# Nanobody design review: holo-[acyl-carrier-protein] synthase

The target is holo-[acyl-carrier-protein] synthase from Entomoplasmatales.

Target sequence: MNPRVGIDILEISRLDLKPVFLERILTLHELEEYQKFEDLGRKKEFCAGRWAAKEAIYKVLDEKERLPFSQLEIGYRNDRPIILTSPFESIAISISHEKHYSVAIALRWQ

Starting nanobody (both chains are numbered sequentially): QVQLQESGGGLVQPGGSLRLSCAASGTSSIKFAMGWYRQAPGKERELVASINSEDSTKYAESVEGRFTISRDNVKNTLYLQMNSLKPEDTAMYYCRDIVRNSWGQGTQVTVSS

Co-folded model of the target and the binder:
């Protein structure tokens, strides 16, 4: 069994949190979570992590399986990020942040 | 930044219909994700219906099939058509621009015989 692996890294400071961008990247539920943060740095970190994760997920999906990022919902279970969107729940993901970067990895078994 | 004003609430009998309107002012359009929320006395505010920038809609299970969210970008107005109203639909209804996190002041809907 050969796993597929995707990785992505994003520079947090480059994010411009315009409405069009938020709509493209975040699901409705993720937008609601995003709006709970008051700190701009935390908002950028949240959005960068979600974006990096969804880019990493795309790299383990076949082209025909790819959904808009706004339809790929990421949540948490036991403080670990998980994909909530069916049928991709079995794809493992991890997200990490530094001061300037967010990085995410996706791992998919056949 | 976006100012939202709801209208169309009122008293209606069970089985009746109402159409809520939400007029936007102060900025260009309501083309981003918009939603209708409601809050009954003693309950938390809940999402009733949403529409995203691509006009994809979602509904709470309790209202699916009875309520329809729609948008008129020319009039800069969001709508909620409410059919087959039940007493449990009694609540203050709020319009929200979800992306810009702007709320209207609400319009009361009361379903009572």
């Amino acid at each position: 069994m050969n796993p597929r692996v995707g990785i992505d890294i994003l520079e947090i400071s480059r994010l411009d949190l315009k409405p069009v961008f938020l709509e493209r990247i975040l699901t409705l539920h993720e937008l609601e979570e995003y709006q709970k943060f008051e700190d701009l740095g935390r908002k950028k970190e949240f959005c960068a992590g979600r974006w990096a994760a969804k880019e990493a997920i795309y790299k383990v999906l076949d082209e025909k399986e790819r959904l808009p990022f706004s339809q790929l919902e990421i949540g948490y279970r036991n403080d670990r990020p998980i994909i909530l969107t069916s049928p991709f729940e079995s794809i493992a993901i991890s997200i990490s942040h530094e001061k300037h970067y967010s990085v995410a990895i996706a791992l998919r078994w056949q | 930044q976006v100012q939202l004003q709801e209208s169309g609430g009122g008293l209606v009998q069970p089985g009746g219909s109402l159409r809520l309107s939400c007029a936007a002012s102060g900025t260009s359009s309501i083309k981003f994700a918009m939603g209708w929320y409601r809050q009954a006395p003693g309950k938390e505010r809940e999402l009733v219906a949403s529409i995203n920038s691509e006009d994809s809609t979602k509904y709470a299970e309790s209202v699916e099939g009875r309520f329809t969210i729609s948008r008129d970008n020319v009039k800069n107005t969001l709508y909620l058509q409410m059919n087959s109203l039940k007493p449990e639909d009694t609540a203050m209804y709020y319009c929200r621009d979800i992306v810009r996190n702007s709320w209207g002041q609400g319009t009361q809907v009361t379903v009572s015989s």

All structures here are computed, and each binding outcome is a prediction drawn from a modeled interface, not a measurement.

## Trial 1: Ser50Glu/Ile98Thr

Ser50Glu/Ile98Thr is predicted to lower affinity sharply. In the starting design, CDR2 Ser50 grazes target Leu28, and CDR3 Ile98 makes a backbone hydrogen bond to target Gln35. The variant has no reliable pose. Added charge and polarity may suit this leucine-bearing surface poorly, but the two effects cannot be separated. The starting design remains the parent.

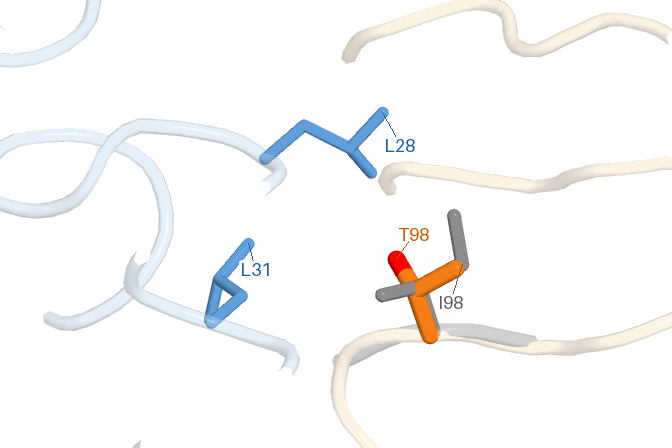
Ile98Thr near target Leu28 and Leu31, overlaid on the parent's pose, with the old side chain gray, the new one orange and target residues blue. Here and below, any dashes link polar atoms that lie close in one sampled model; a bond that most other predictions lack is treated as absent in the text.

## Trial 2: Phe32Asn/Ala33Asn

Against the parent, Phe32Asn/Ala33Asn ranks far lower for predicted binding. In the parent's CDR1, Phe32 rests against target Pro19, Val20 and Glu23, while the Ala33 backbone hydrogen-bonds to that glutamate. The variant cannot be placed with confidence. A small amide is probably a poor substitute for a ring on this largely nonpolar patch, though Asn33 may also contribute.

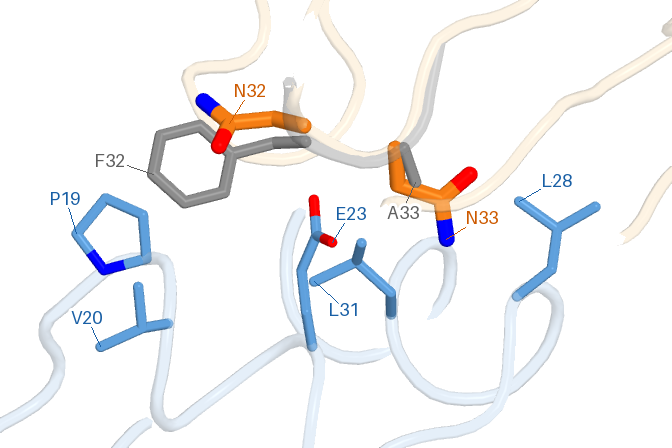
Phe32Asn/Ala33Asn with target Pro19, Val20, Glu23, Leu28 and Leu31.

## Trial 3: Ser50Thr/Arg96Met

The computed effect of Ser50Thr/Arg96Met is a large drop in target engagement. Methionine cannot form the salt bridge that CDR3 Arg96 makes with target Glu32, and threonine adds a branch where Ser50 just reaches target Leu28. With no trustworthy pose, either lost charge pairing or crowding could be responsible.

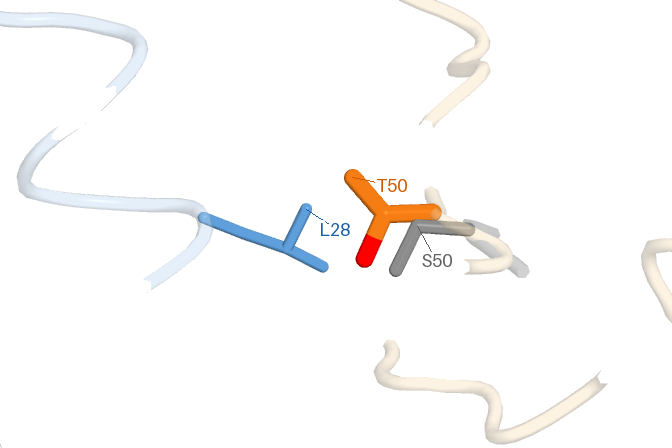
Ser50Thr beside target Leu28.

## Trial 4: Glu54Asp

With Glu54Asp, predicted binding appears unaffected. CDR2 Glu54 has no persistent target contact, and the shorter aspartate only brushes target Gln71. Keeping the same charge at the edge of the interface seems to change little, and the parent is retained.

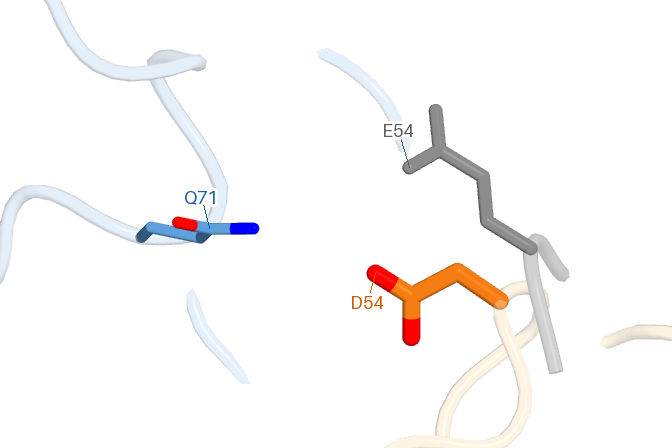
Glu54Asp beside target Gln71.

## Trial 5: Asn52Phe/Ile98Val

According to the model, Asn52Phe/Ile98Val leaves binding about where it was. CDR2 Asn52 has no stable contact, whereas Phe52 lies against target Glu23, Thr27, Leu28 and Leu31. Binder Val98 keeps the backbone bond to target Gln35 and, along with binder Ser50, now packs against Leu28. Binder Val99 loses its packing with target Glu23. The added contacts bring no net gain, and the pair is not kept.

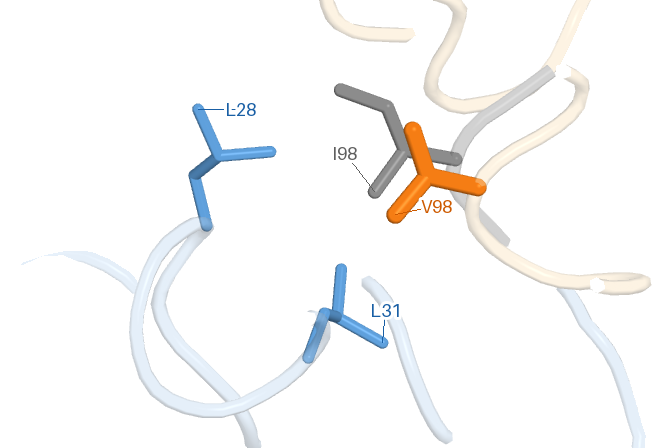
Ile98Val with target Leu28 and Leu31.

## Trial 6: Ser53Tyr/Asn101Gln

The affinity of Ser53Tyr/Asn101Gln is estimated to be far below the parent's. CDR2 Ser53 hydrogen-bonds to target Glu23 through both backbone and side chain, and CDR3 Asn101 sits against target Gln35. No credible pose emerges for the variant. Tyrosine keeps a hydroxyl but holds it much farther out, which could spoil the glutamate contact; the longer Gln101 may also matter.

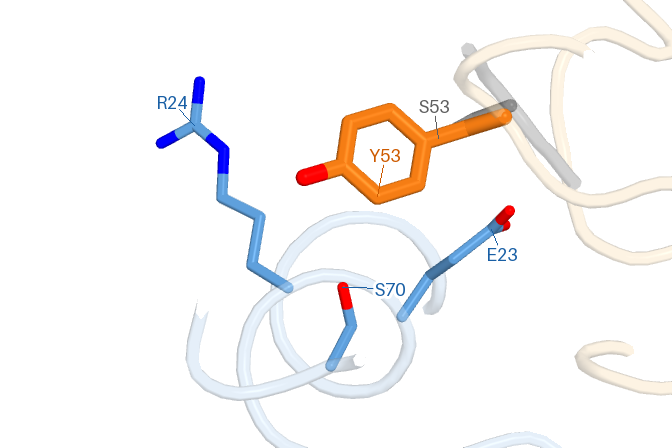
Ser53Tyr with target Glu23, Arg24 and Ser70.

## Trial 7: Ala33Val/Val99Asp

Ala33Val/Val99Asp is classed as strongly affinity-lowering in the prediction. The parent's Val99 contacts target Pro19, Leu22 and Glu23, and its backbone bonds to target Gln35. Aspartate would put a negative charge against nonpolar residues and near a glutamate, while Val33 adds bulk where the binder backbone meets Glu23. Both are plausible costs, but the variant's pose is too uncertain to tell.

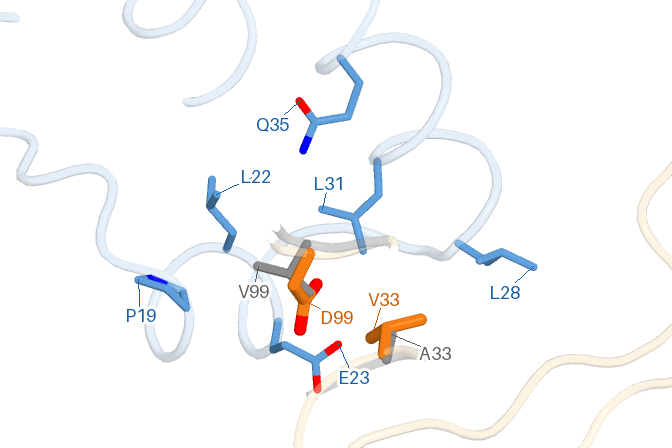
Ala33Val/Val99Asp overlaid on the parent's pose, with target Pro19, Leu22, Glu23, Leu28, Leu31 and Gln35.

## Trial 8: Ser50Arg/Ile98Val

Compared with the parent, Ser50Arg/Ile98Val ranks much lower for modeled binding and lacks a dependable pose. Val98 is compatible with a bound pose in trial 5, so suspicion falls on Arg50, a long, charged residue where serine lightly touches target Leu28. Glutamate, threonine and arginine at binder position 50 all appear in poor variants, suggesting limited room, although none is tested alone.

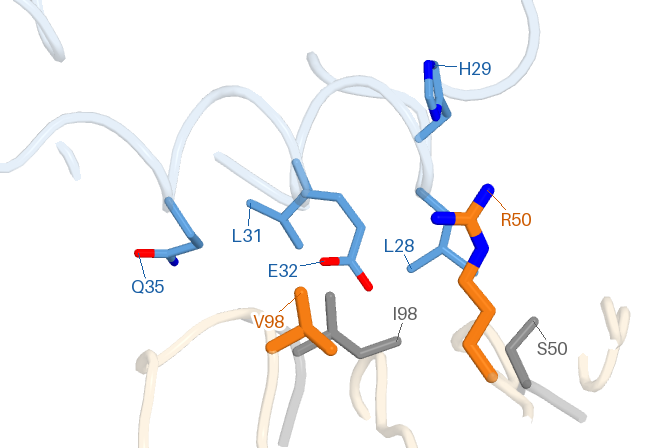
Ser50Arg/Ile98Val with target Leu28, His29, Leu31, Glu32 and Gln35.

## Trial 9: Ile98Val

On its own, Ile98Val improves predicted target engagement. Valine preserves the backbone bond to target Gln35 and adds packing against target Leu28 and Leu31, while binder Arg96 loses its salt bridge to target Glu32. The shorter side chain may let the loop settle against the leucines. The result also implies that Phe52 offsets this gain in trial 5 and that Arg50 drives the loss in trial 8. This variant becomes the parent.

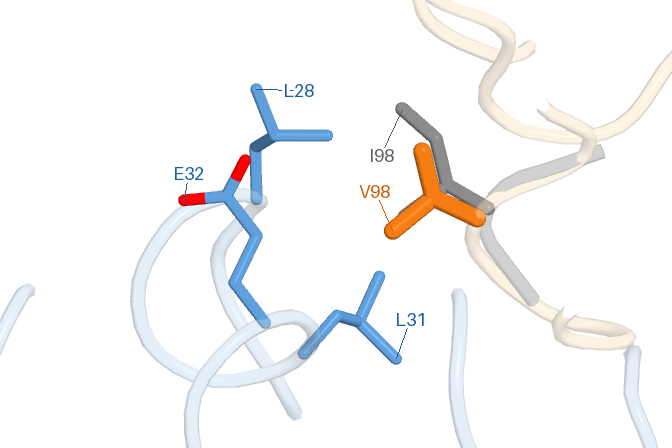
Ile98Val with target Leu28, Leu31 and Glu32.

## Trial 10: Phe32Lys/Ala33Val

In the presence of Phe32Lys/Ala33Val, modeled binding appears diminished. Lys32 gives up the ring's packing on target Pro19, Val20 and Glu23, and only skims the glutamate despite its opposite charge. Val33 packs against target Glu23 and Leu31 in place of alanine's backbone bond, and binder Ser53 loses a hydrogen bond to Glu23. The new packing seems insufficient to cover these losses.

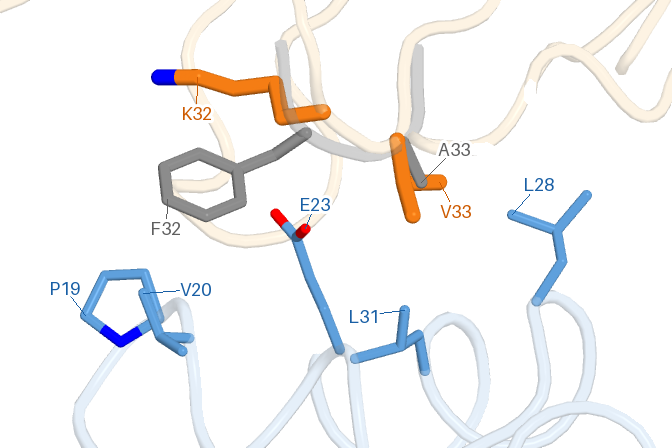
Phe32Lys/Ala33Val with target Pro19, Val20, Glu23, Leu28 and Leu31.

## Trial 11: Arg96Lys

The model indicates that Arg96Lys greatly decreases binding. In this parent, Arg96 only grazes target Glu32 and Gln35. Lysine keeps the charge and a faint contact with Glu32, while binder Val99 loses its packing against target Leu22. CDR3 may have shifted, but these modest changes do not explain so large a drop.

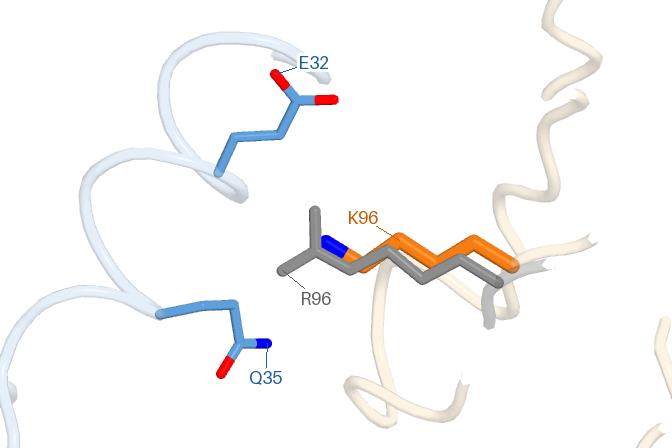
Arg96Lys with target Glu32 and Gln35.

## Trial 12: Ile51Gly/Lys58Arg

The affinity of Ile51Gly/Lys58Arg is estimated to be higher than the parent's. Neither original CDR2 residue holds a steady contact. Arg58 now lies along target Leu28 and His29 and forms a salt bridge with target Glu32, while Gly51 just touches Leu28. Binder Val98 no longer packs against that leucine.

Arginine's reach and flat, charged tip suit a leucine with an acid nearby, but glycine may also help by letting CDR2 adjust. Both mutations are carried forward.

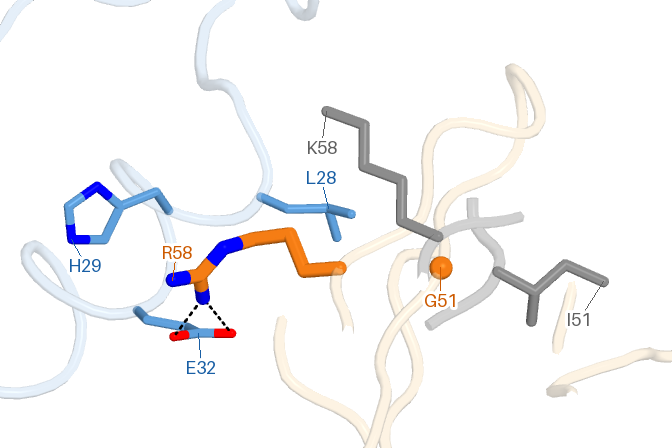
Ile51Gly/Lys58Arg with target Leu28, His29 and Glu32.

## Trial 13: Arg58Thr/Val98Thr

Arg58Thr/Val98Thr is predicted to be strongly affinity-lowering, and its pose is unresolved. Thr58 lacks the length and charge with which arginine engages target Leu28, His29 and Glu32. Thr98 keeps valine's shape but brings a hydroxyl to the contact with target Leu31. Either change could account for the decline.

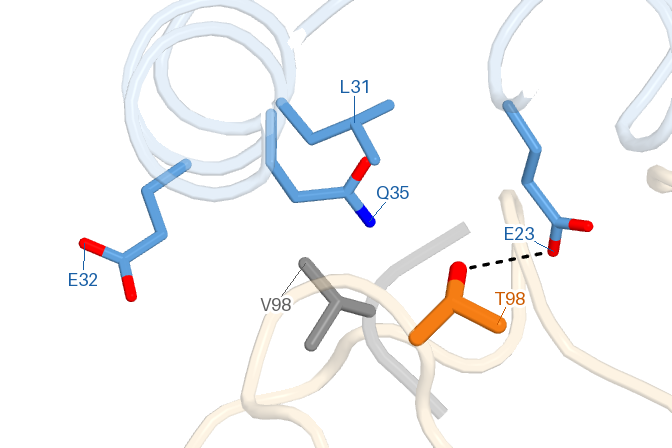
Val98Thr with target Glu23, Leu31, Glu32 and Gln35.

## Trial 14: Val98Ile

Set against the parent, Val98Ile ranks higher for predicted binding. Both residues pack against target Leu31 and make the backbone bond to target Gln35, so the contacts do not explain the gain. The mutation reverses trial 9, but Gly51 and Arg58 are now present in the binder and may alter which side chain fits best. The Ile98 variant becomes the parent.

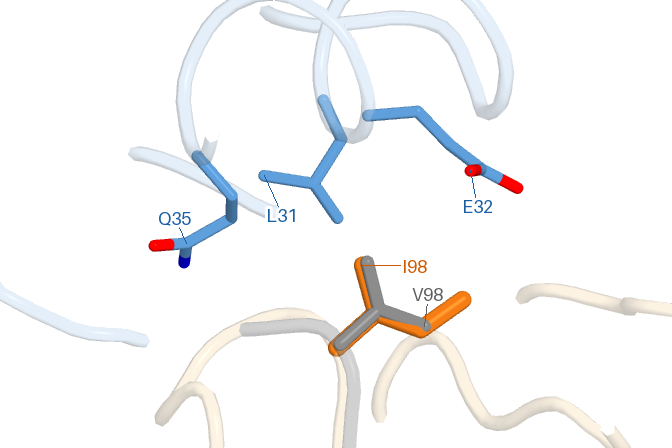
Val98Ile with target Leu31, Glu32 and Gln35.

## Trial 15: Phe32Trp/Arg100Lys

Phe32Trp/Arg100Lys reduces computed target engagement. Trp32 keeps contact with target Pro19 and Glu23 but misses Val20, and CDR3 Lys100 loses arginine's packing against Pro19. Binder Arg58 regains a salt bridge to target Glu32 that is absent from the current parent's model. However, framework Tyr37 loses its hydrogen bond to Glu32, and binder Glu54 leaves target Pro68 and Gln71. The larger ring may shift the binder, though its effect is not isolated.

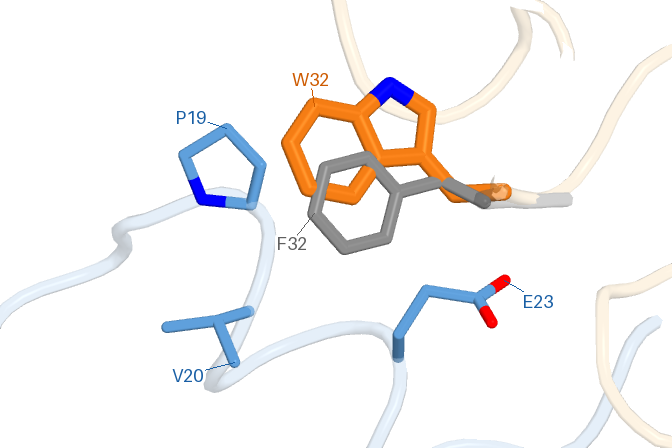
Phe32Trp with target Pro19, Val20 and Glu23.

## Trial 16: Ser56Gly/Ile98Ser

With Ser56Gly/Ile98Ser, predicted binding appears greatly diminished, and no convincing pose is found. CDR2 Ser56 only brushes target Leu28 and Gln71, whereas Ile98 packs against target Leu31. Serine at 98 removes that nonpolar bulk, echoing the threonine variants, although added flexibility from Gly56 could also be costly.

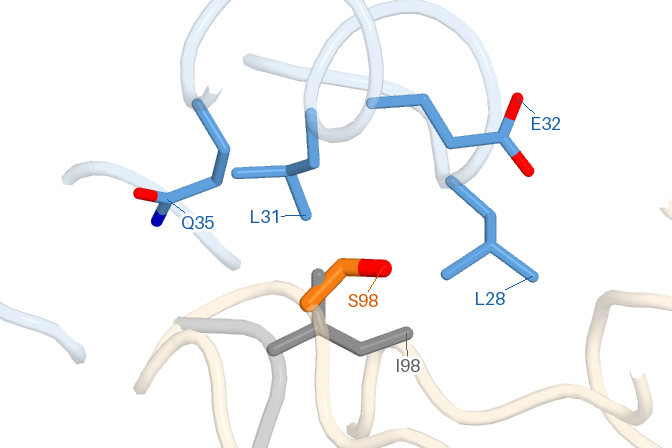
Ile98Ser with target Leu28, Leu31, Glu32 and Gln35.

## Trial 17: Ser53Ala

According to the model, Ser53Ala decreases binding. Serine's packing and hydrogen bonds with target Glu23, including the backbone bond, dwindle to a faint touch. Binder Ser50 and Arg58 gain contacts with target Glu32, while binder Tyr37 loses its bond there and binder Glu54 leaves target Pro68 and Gln71. This single mutation suggests that the small hydroxyl helps hold CDR2 against Glu23.

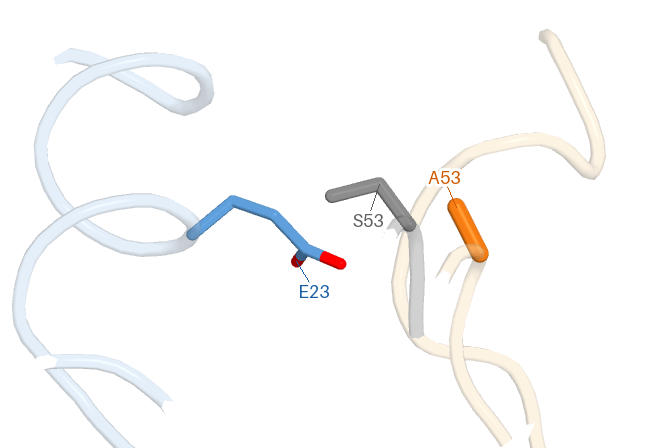
Ser53Ala beside target Glu23.

## Trial 18: Arg96Ser/Arg100Ala

The affinity of Arg96Ser/Arg100Ala is estimated to exceed the parent's. Ser96 hydrogen-bonds to target Gln35, which arginine only grazed, while Ala100 gives up packing against target Pro19. Binder Tyr37 moves its hydrogen bond from target Glu32 to Gln35, and Glu32 gains a bond from binder Ser50 and packing from binder Arg58. Binder Asn52 and Glu54 lose their packing against target Leu28 and Pro68, respectively.

A short polar residue at 96 may make room for this arrangement, which lysine or methionine would not, but Ala100 could share the credit. Both mutations are kept.

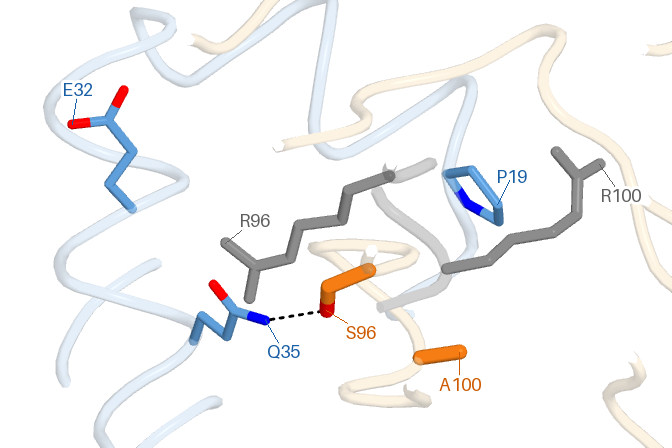
Arg96Ser/Arg100Ala with target Pro19, Glu32 and Gln35.

## The final design

The best design comes from trial 18 and differs from the start by Ile51Gly/Lys58Arg/Arg96Ser/Arg100Ala. Its predicted binding is far better than the starting design's, and its interface is modeled with confidence.

Final sequence: QVQLQESGGGLVQPGGSLRLSCAASGTSSIKFAMGWYRQAPGKERELVASGNSEDSTRYAESVEGRFTISRDNVKNTLYLQMNSLKPEDTAMYYCSDIVANSWGQGTQVTVSS

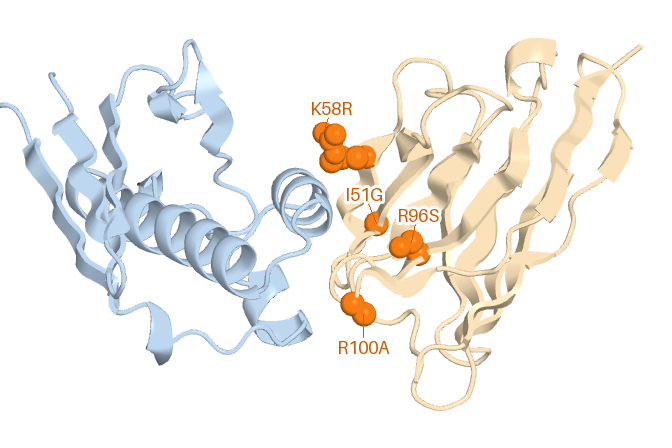
The whole final complex, with the target pale blue, the binder pale orange and side chains that differ from the start as orange spheres.

## What this target wants from a binder

The predictions favor a binder that covers the nonpolar residues of a helical surface while pairing with target Glu23, Glu32 and Gln35.

Around target Pro19, Val20, Leu22 and Glu23, they favor phenylalanine at binder position 32 and valine at 99 for packing. Glu23 takes hydrogen bonds from the binder's Ala33 backbone and from Ser53, where a small hydroxyl has direct support from a single mutation.

Around target Leu28, His29, Leu31 and Glu32, they favor arginine at binder position 58, introduced with Gly51, and a small serine at 50, with framework Leu47 also packing against Glu32. Position 98 suits a branched, nonpolar residue, valine or isoleucine depending on the rest of the binder. Target Gln35 takes hydrogen bonds from binder Tyr37, Ser96 and Asn101.

The predictions argue against alanine at binder position 53, lysine at 96 and arginine at 50. On evidence from paired mutations only, they also disfavor replacing Phe32, enlarging residues 33 or 53, and placing polar side chains at 98 or 99. Extra contacts or a conserved charge do not by themselves ensure better predicted binding.